# Mutating a minibinder against an SRPBCC domain-containing protein

The target is an SRPBCC domain-containing protein from Nocardioidaceae.

Target sequence: MAEFRTTFPVAADAATVWRVLVDLPRWSEWNTAIPTISGEAAVGSTLSMKLAMPRRPSATVKATLTDLEPKVLFRWHGNVAGDWFFAGTREVALDEQPDGSTRVTHVETVTGLFYPVFRLMMGGAIQEHHENFNASLRDRAESVD

Starting binder: SLEELVYKVMDYLQNDATEEQIDELRRLFKDVMDSDDDDEEERVERVSETMLKFYYKHILAAQ

Nothing here rests on measurement: every structure and outcome is a computed prediction.

## Y7R

In the binder's first helix, Tyr7 hydrogen-bonded to the backbone of target Pro57 and packed against Pro57, Ala59, Met121 and Met122. Y7R seemed to leave predicted affinity about intact, so the starting design was kept. The arginine only grazed Pro57, and binder Asn15 lost its hydrogen bond to target Lys62. Tyrosine's contacts were apparently dispensable.

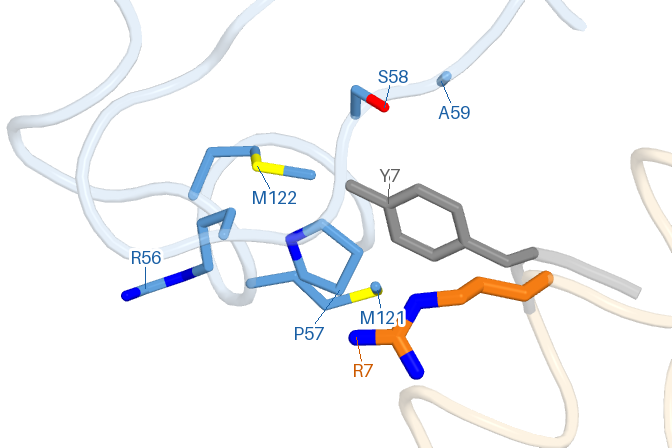
Y7R near target Pro57 and Met121, with the old side chain gray, the new one orange and target residues blue. These views use one predicted model apiece and draw its polar contacts as dashes; the text goes by what most predictions agree on, which may be fewer bonds.

## R26G+E40Q

Binder Arg26, in helix 2, lay against target Trp84, while Glu40, in helix 3, formed a salt bridge with target Arg119. In the modelling, this pair appeared to compromise binding severely. No reliable complex emerged. Glycine removes the packing surface and can destabilize a helix, and glutamine lacks glutamate's charge, so either could have been responsible.

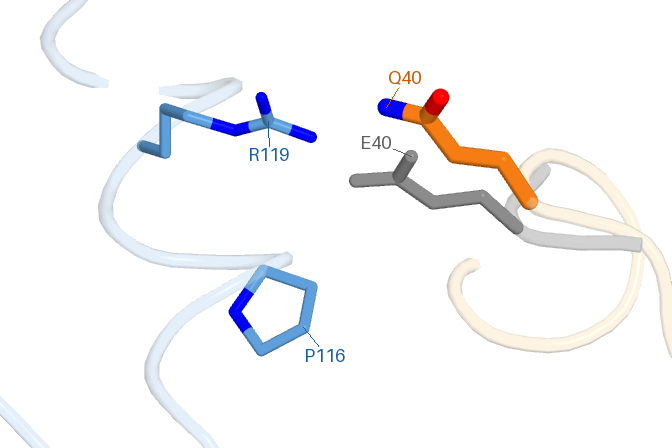
E40Q beside target Pro116 and Arg119, overlaid on the earlier design's pose.

## E3R+I22R+L25Y

Binder Glu3 paired with target Arg56 from helix 1. In helix 2, Ile22 touched target Ala81, and Leu25 touched Trp84 and Phe85. Incorporating these mutations was predicted to reduce affinity greatly. The binder's placement became uncertain, perhaps through repulsion from Arg56 or because larger, more polar side chains suited the hydrophobic loop poorly.

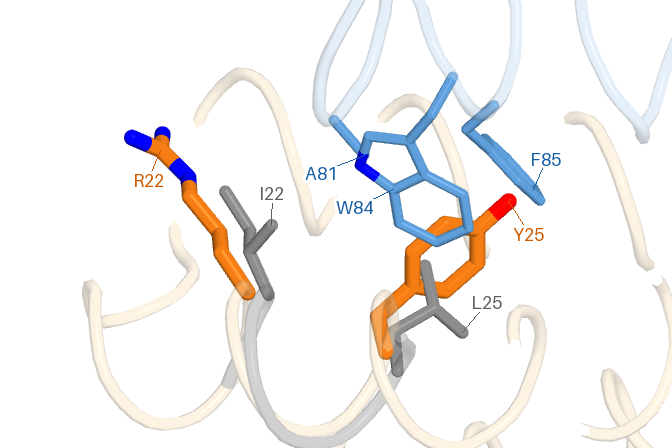
L25Y and I22R near target Ala81, Trp84 and Phe85, overlaid on the earlier design's pose.

## I22Y+E40M

This variant replaced the binder's Ile22, against target Ala81, and Glu40, the partner of target Arg119. The combination seemed to diminish predicted affinity sharply. The complex could not be modelled with confidence. Methionine cannot form a salt bridge, and tyrosine may have been too bulky.

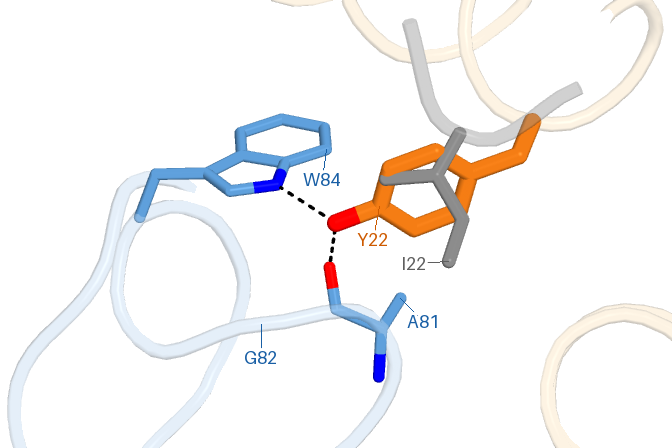
I22Y near target Ala81, Gly82 and Trp84.

## L13F+F29W

Binder Leu13, in helix 1, rested on target Val80, Ala81 and Phe85, while Phe29, in helix 2, met Trp84 and Phe85. Computationally, these mutations appeared to weaken binding badly. No dependable binding arrangement was found. Both enlarged side chains around the same target loop, which suggests crowding.

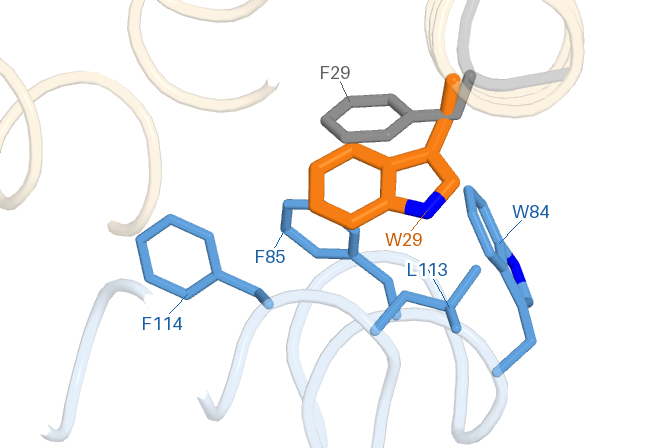
F29W near target Trp84, Phe85, Leu113 and Phe114.

## V6L+M10L

In helix 1, binder Val6 contacted target Phe114 and Met121, and Met10 contacted Val80, Phe85, Phe86 and Phe114. Incorporating both leucines was predicted to boost affinity, and this became the best design so far.

Leu6 retained only Met121 and Leu10 only Phe114, while binder Val47 gained target Leu113. These contacts do not readily explain the gain. Leucine favors helices more than valine and is less flexible than methionine, so the binder may have held its shape better.

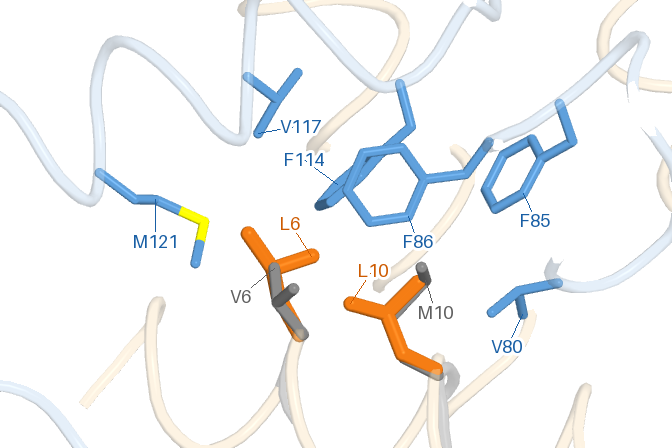
M10L and V6L near target Phe85, Phe114 and Met121.

## V44I

Binder Val44, in helix 3, sat against target Pro116, Val117 and Leu120. V44I seemed to diminish predicted affinity and was set aside. Isoleucine kept Pro116 and Val117 but lost Leu120, so its extra carbon may have fitted awkwardly in this background.

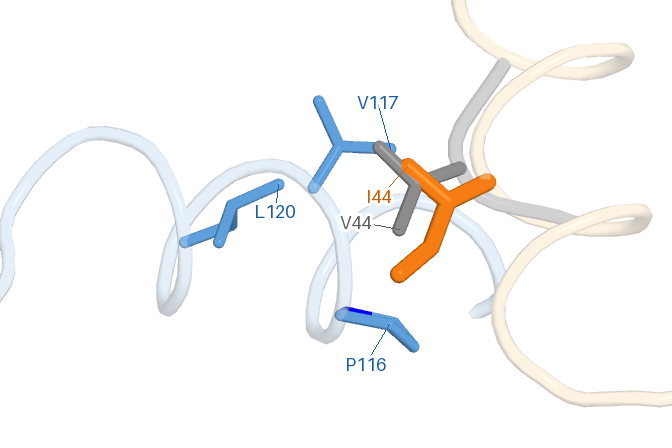
V44I beside target Pro116, Val117 and Leu120.

## E4A+R43I+V44I

Binder Glu4 and Arg43 had no consistent target contacts, while Val44 lay on target Pro116, Val117 and Leu120. In the calculations, the trio appeared to boost binding greatly, and all three mutations were carried forward.

Ala4 stayed clear of the target, Ile43 brushed Leu113, and Ile44 held all of valine's partners. Since V44I alone had been unfavorable, the gain needed at least one companion mutation. Replacing a charged arginine with isoleucine may have helped helix 3 settle against this nonpolar surface.

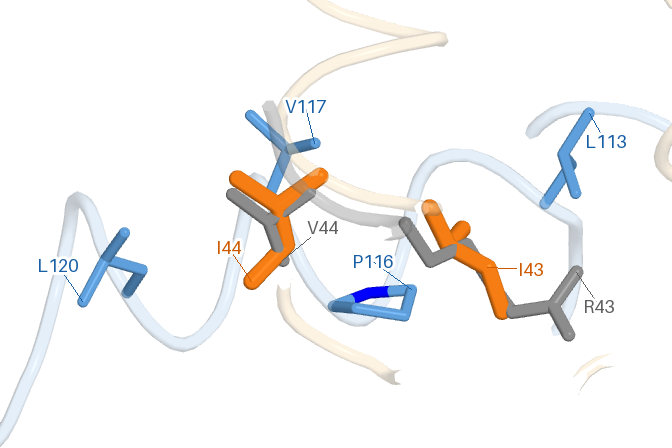
V44I and R43I near target Leu113, Pro116, Val117 and Leu120.

## E3D+L25I+R26K

Binder Glu3 paired with target Arg56 and touched Met121. Leu25 packed against Trp84 and Phe85, and Arg26 against Trp84. Incorporating these conservative mutations was predicted to reduce affinity.

Asp3 lost the salt bridge, Ile25 lost Phe85, and Lys26 stayed on Trp84. Binder Gln14 also lost its hydrogen bond to the backbone of target Thr60. Isoleucine branches closer to the backbone than leucine, which may have spoiled the packing.

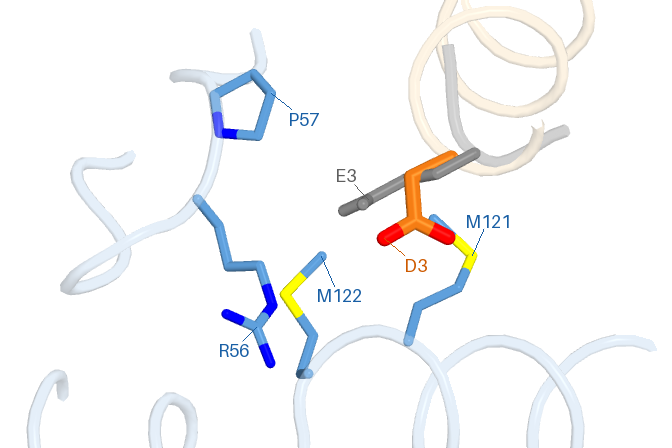
E3D near target Arg56 and Met121.

## L13F+N15R+E40R

Binder Leu13 contacted target Val80, Ala81 and Phe85, Asn15 hydrogen-bonded to Lys62, and Glu40 met Pro116 and Arg119. This set seemed to lower predicted affinity drastically.

Phe13 kept only Ala81, while Arg15 and Arg40 merely skimmed target Thr60 and Pro116, respectively. Both arginines put positive charge where the binder had engaged a positive residue, so repulsion plausibly compounded the lost packing.

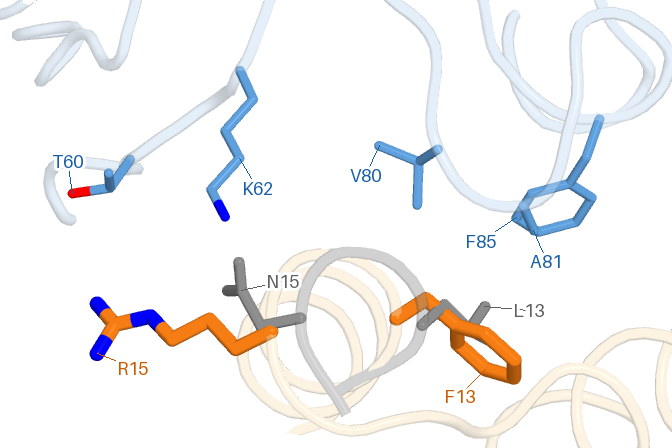
L13F and N15R near target Lys62, Val80, Ala81 and Phe85.

## R26F+M33Y+I43L

In helix 2, binder Arg26 and Met33 both touched target Trp84, while Ile43 lightly met Leu113. As modelled, these mutations appeared to compromise binding heavily.

Phe26 remained on Trp84, but Tyr33 shifted to Leu113, and neither Leu43 nor binder Val47 held that residue. The added rings may have disturbed how helices 2 and 3 shared this surface.

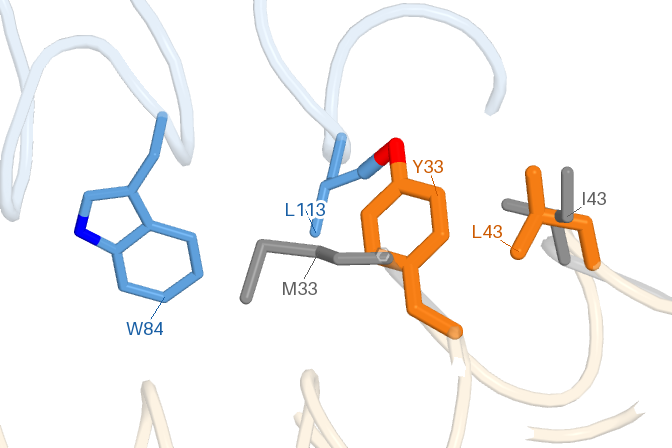
M33Y and I43L near target Trp84 and Leu113.

## E3P+F29L+I44L

Binder Glu3 engaged target Arg56 and Met121, Phe29 covered Trp84, Phe85 and Leu113, and Ile44 covered Pro116, Val117 and Leu120. Incorporating this set was not predicted to alter affinity appreciably, and it was not kept.

Pro3 lost the salt bridge, Leu29 lost Trp84, and Leu44 preserved its contacts. Meanwhile, binder Ile43 settled onto target Leu113 and Val47 reached Phe85. Gains and losses may have cancelled.

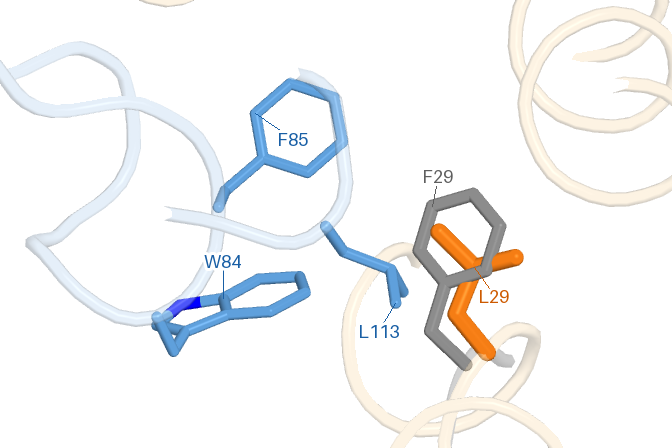
F29L beside target Trp84, Phe85 and Leu113.

## E3D

Here only binder Glu3, which contacted target Arg56 and Met121, was changed. E3D seemed to leave predicted affinity essentially intact and was not adopted. The shorter aspartate kept Met121 but lost the salt bridge, which evidently mattered little. This points toward L25I or R26K as the trouble in E3D+L25I+R26K.

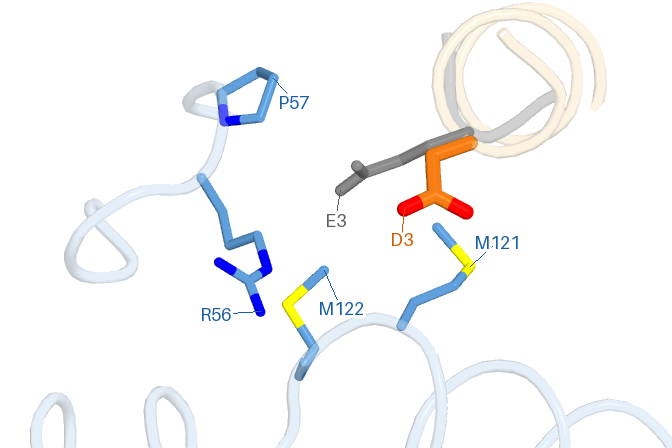
E3D near target Arg56, Pro57 and Met121.

## L13H+E40F+I44L

Binder Leu13 lay against the target loop carrying Val80, Ala81 and Phe85. Glu40 paired with Arg119, and Ile44 packed on the same target helix. In the predictions, this variant appeared to damage binding severely.

Its position on the target was left unresolved. Leu44 had been tolerated in another combination, so the likelier causes were a polar histidine against the hydrophobic loop or the loss of Glu40's charge.

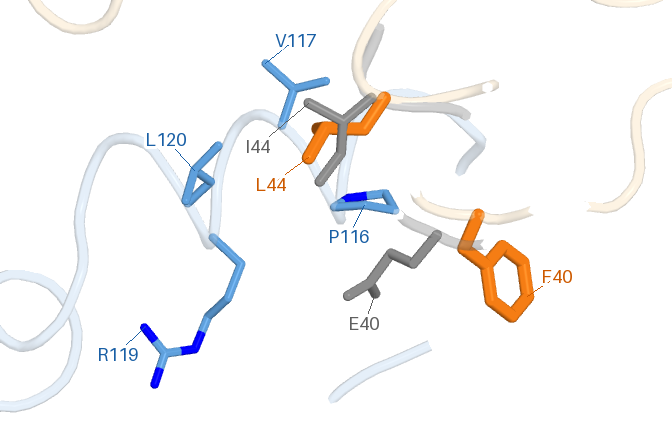
I44L and E40F near target Pro116, Val117, Arg119 and Leu120.

## I22V+R26Q+M51I

Binder Ile22 touched target Ala81 and Arg26 touched Trp84, while Met51, in helix 3, spanned Phe85 and Phe114. Incorporating these mutations was predicted to reduce affinity greatly.

Val22 and Gln26 kept their partners, and binder Met33 gained target Leu113, but Ile51 lost Phe85. Methionine's reach may have mattered, although this modest change in contacts hardly accounts for so large a drop.

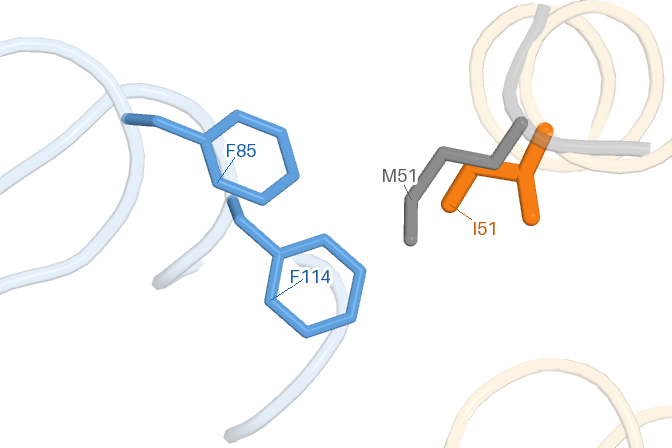
M51I beside target Phe85 and Phe114.

## Y7E+F29M

Binder Tyr7 hydrogen-bonded to the backbone of target Pro57 and packed on nearby residues including Met121, while Phe29 contacted Trp84, Phe85 and Leu113. The pair seemed to leave predicted affinity about unchanged and was not retained.

Glu7 kept only Met121, and binder Gln14 and Asn15 lost contacts with target Lys62. Met29 preserved phenylalanine's partners, suggesting that this position did not need a ring.

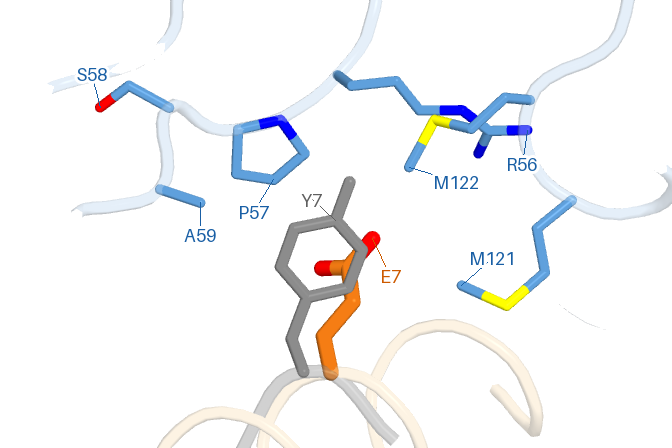
Y7E near target Pro57, Ala59, Met121 and Met122.

## F29L

Binder Phe29, against target Trp84, Phe85 and Leu113, was now mutated alone. In the modelling, F29L appeared to boost binding, and it was carried forward.

Leucine kept those partners, while binder Ile43 packed onto target Leu113 and Val47 reached Phe85. The smaller side chain probably let helix 3 approach more closely. The same gains had appeared with E3P+F29L+I44L, where the other mutations may have masked the benefit.

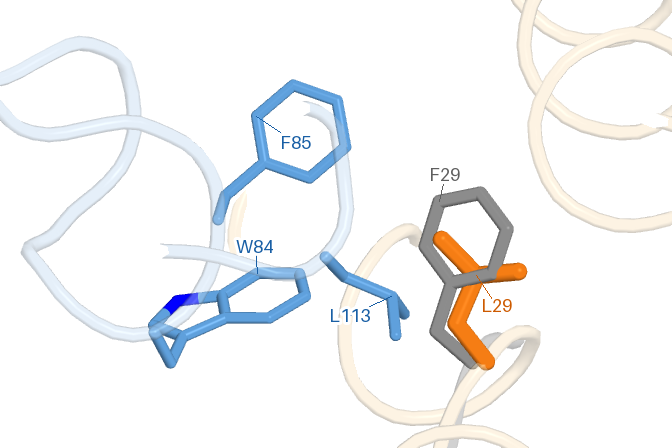
F29L beside target Trp84, Phe85 and Leu113.

## What this target wants from a binder

The best design overall carried E4A+V6L+M10L+F29L+R43I+V44I. It had a confidently modelled interface and was predicted to bind far better than the starting design.

Final binder: SLEALLYKVLDYLQNDATEEQIDELRRLLKDVMDSDDDDEEEIIERVSETMLKFYYKHILAAQ

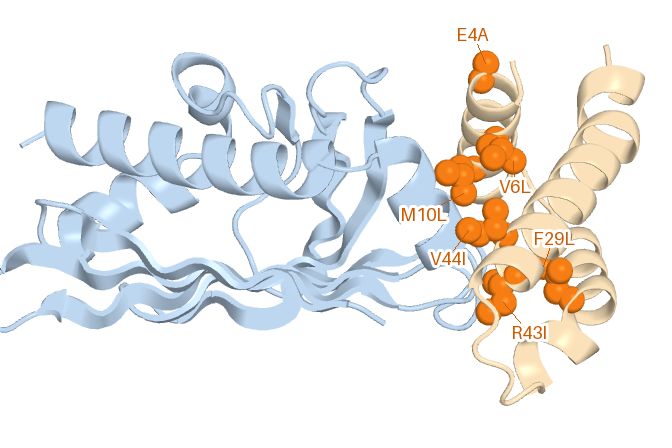
The final complex, with the target pale blue, the binder pale orange and side chains that differ from the start as orange spheres.

The predictions favor aliphatic side chains against the target's hydrophobic loops and adjoining helix. Binder Leu13, Ile22, Leu25 and Leu29 covered the loop from Val80 to Phe85, with Arg26 and Met33 on Trp84. Leu6 and Leu10 met target Met121 and Phe114, while Ile43, Ile44, Val47 and Met51 covered the surface from Leu113 to Leu120. The clearest single lesson was leucine over phenylalanine at position 29, whereas isoleucine at 44 was favored only in combination.

Among polar contacts, the predictions support keeping binder Glu40 opposite target Arg119 and Gln14 against the backbone of Thr60 and Lys62, although Gln14 was never mutated. Binder positions 3 and 7 were more forgiving.

The predictions disfavor new aromatic bulk around the Trp84 loop and positive charge facing target Lys62 or Arg119. Every variant that changed binder Leu13, Ile22, Leu25, Arg26 or Glu40 fared worse, but each contained several mutations, so the individual importance of these residues remains an inference.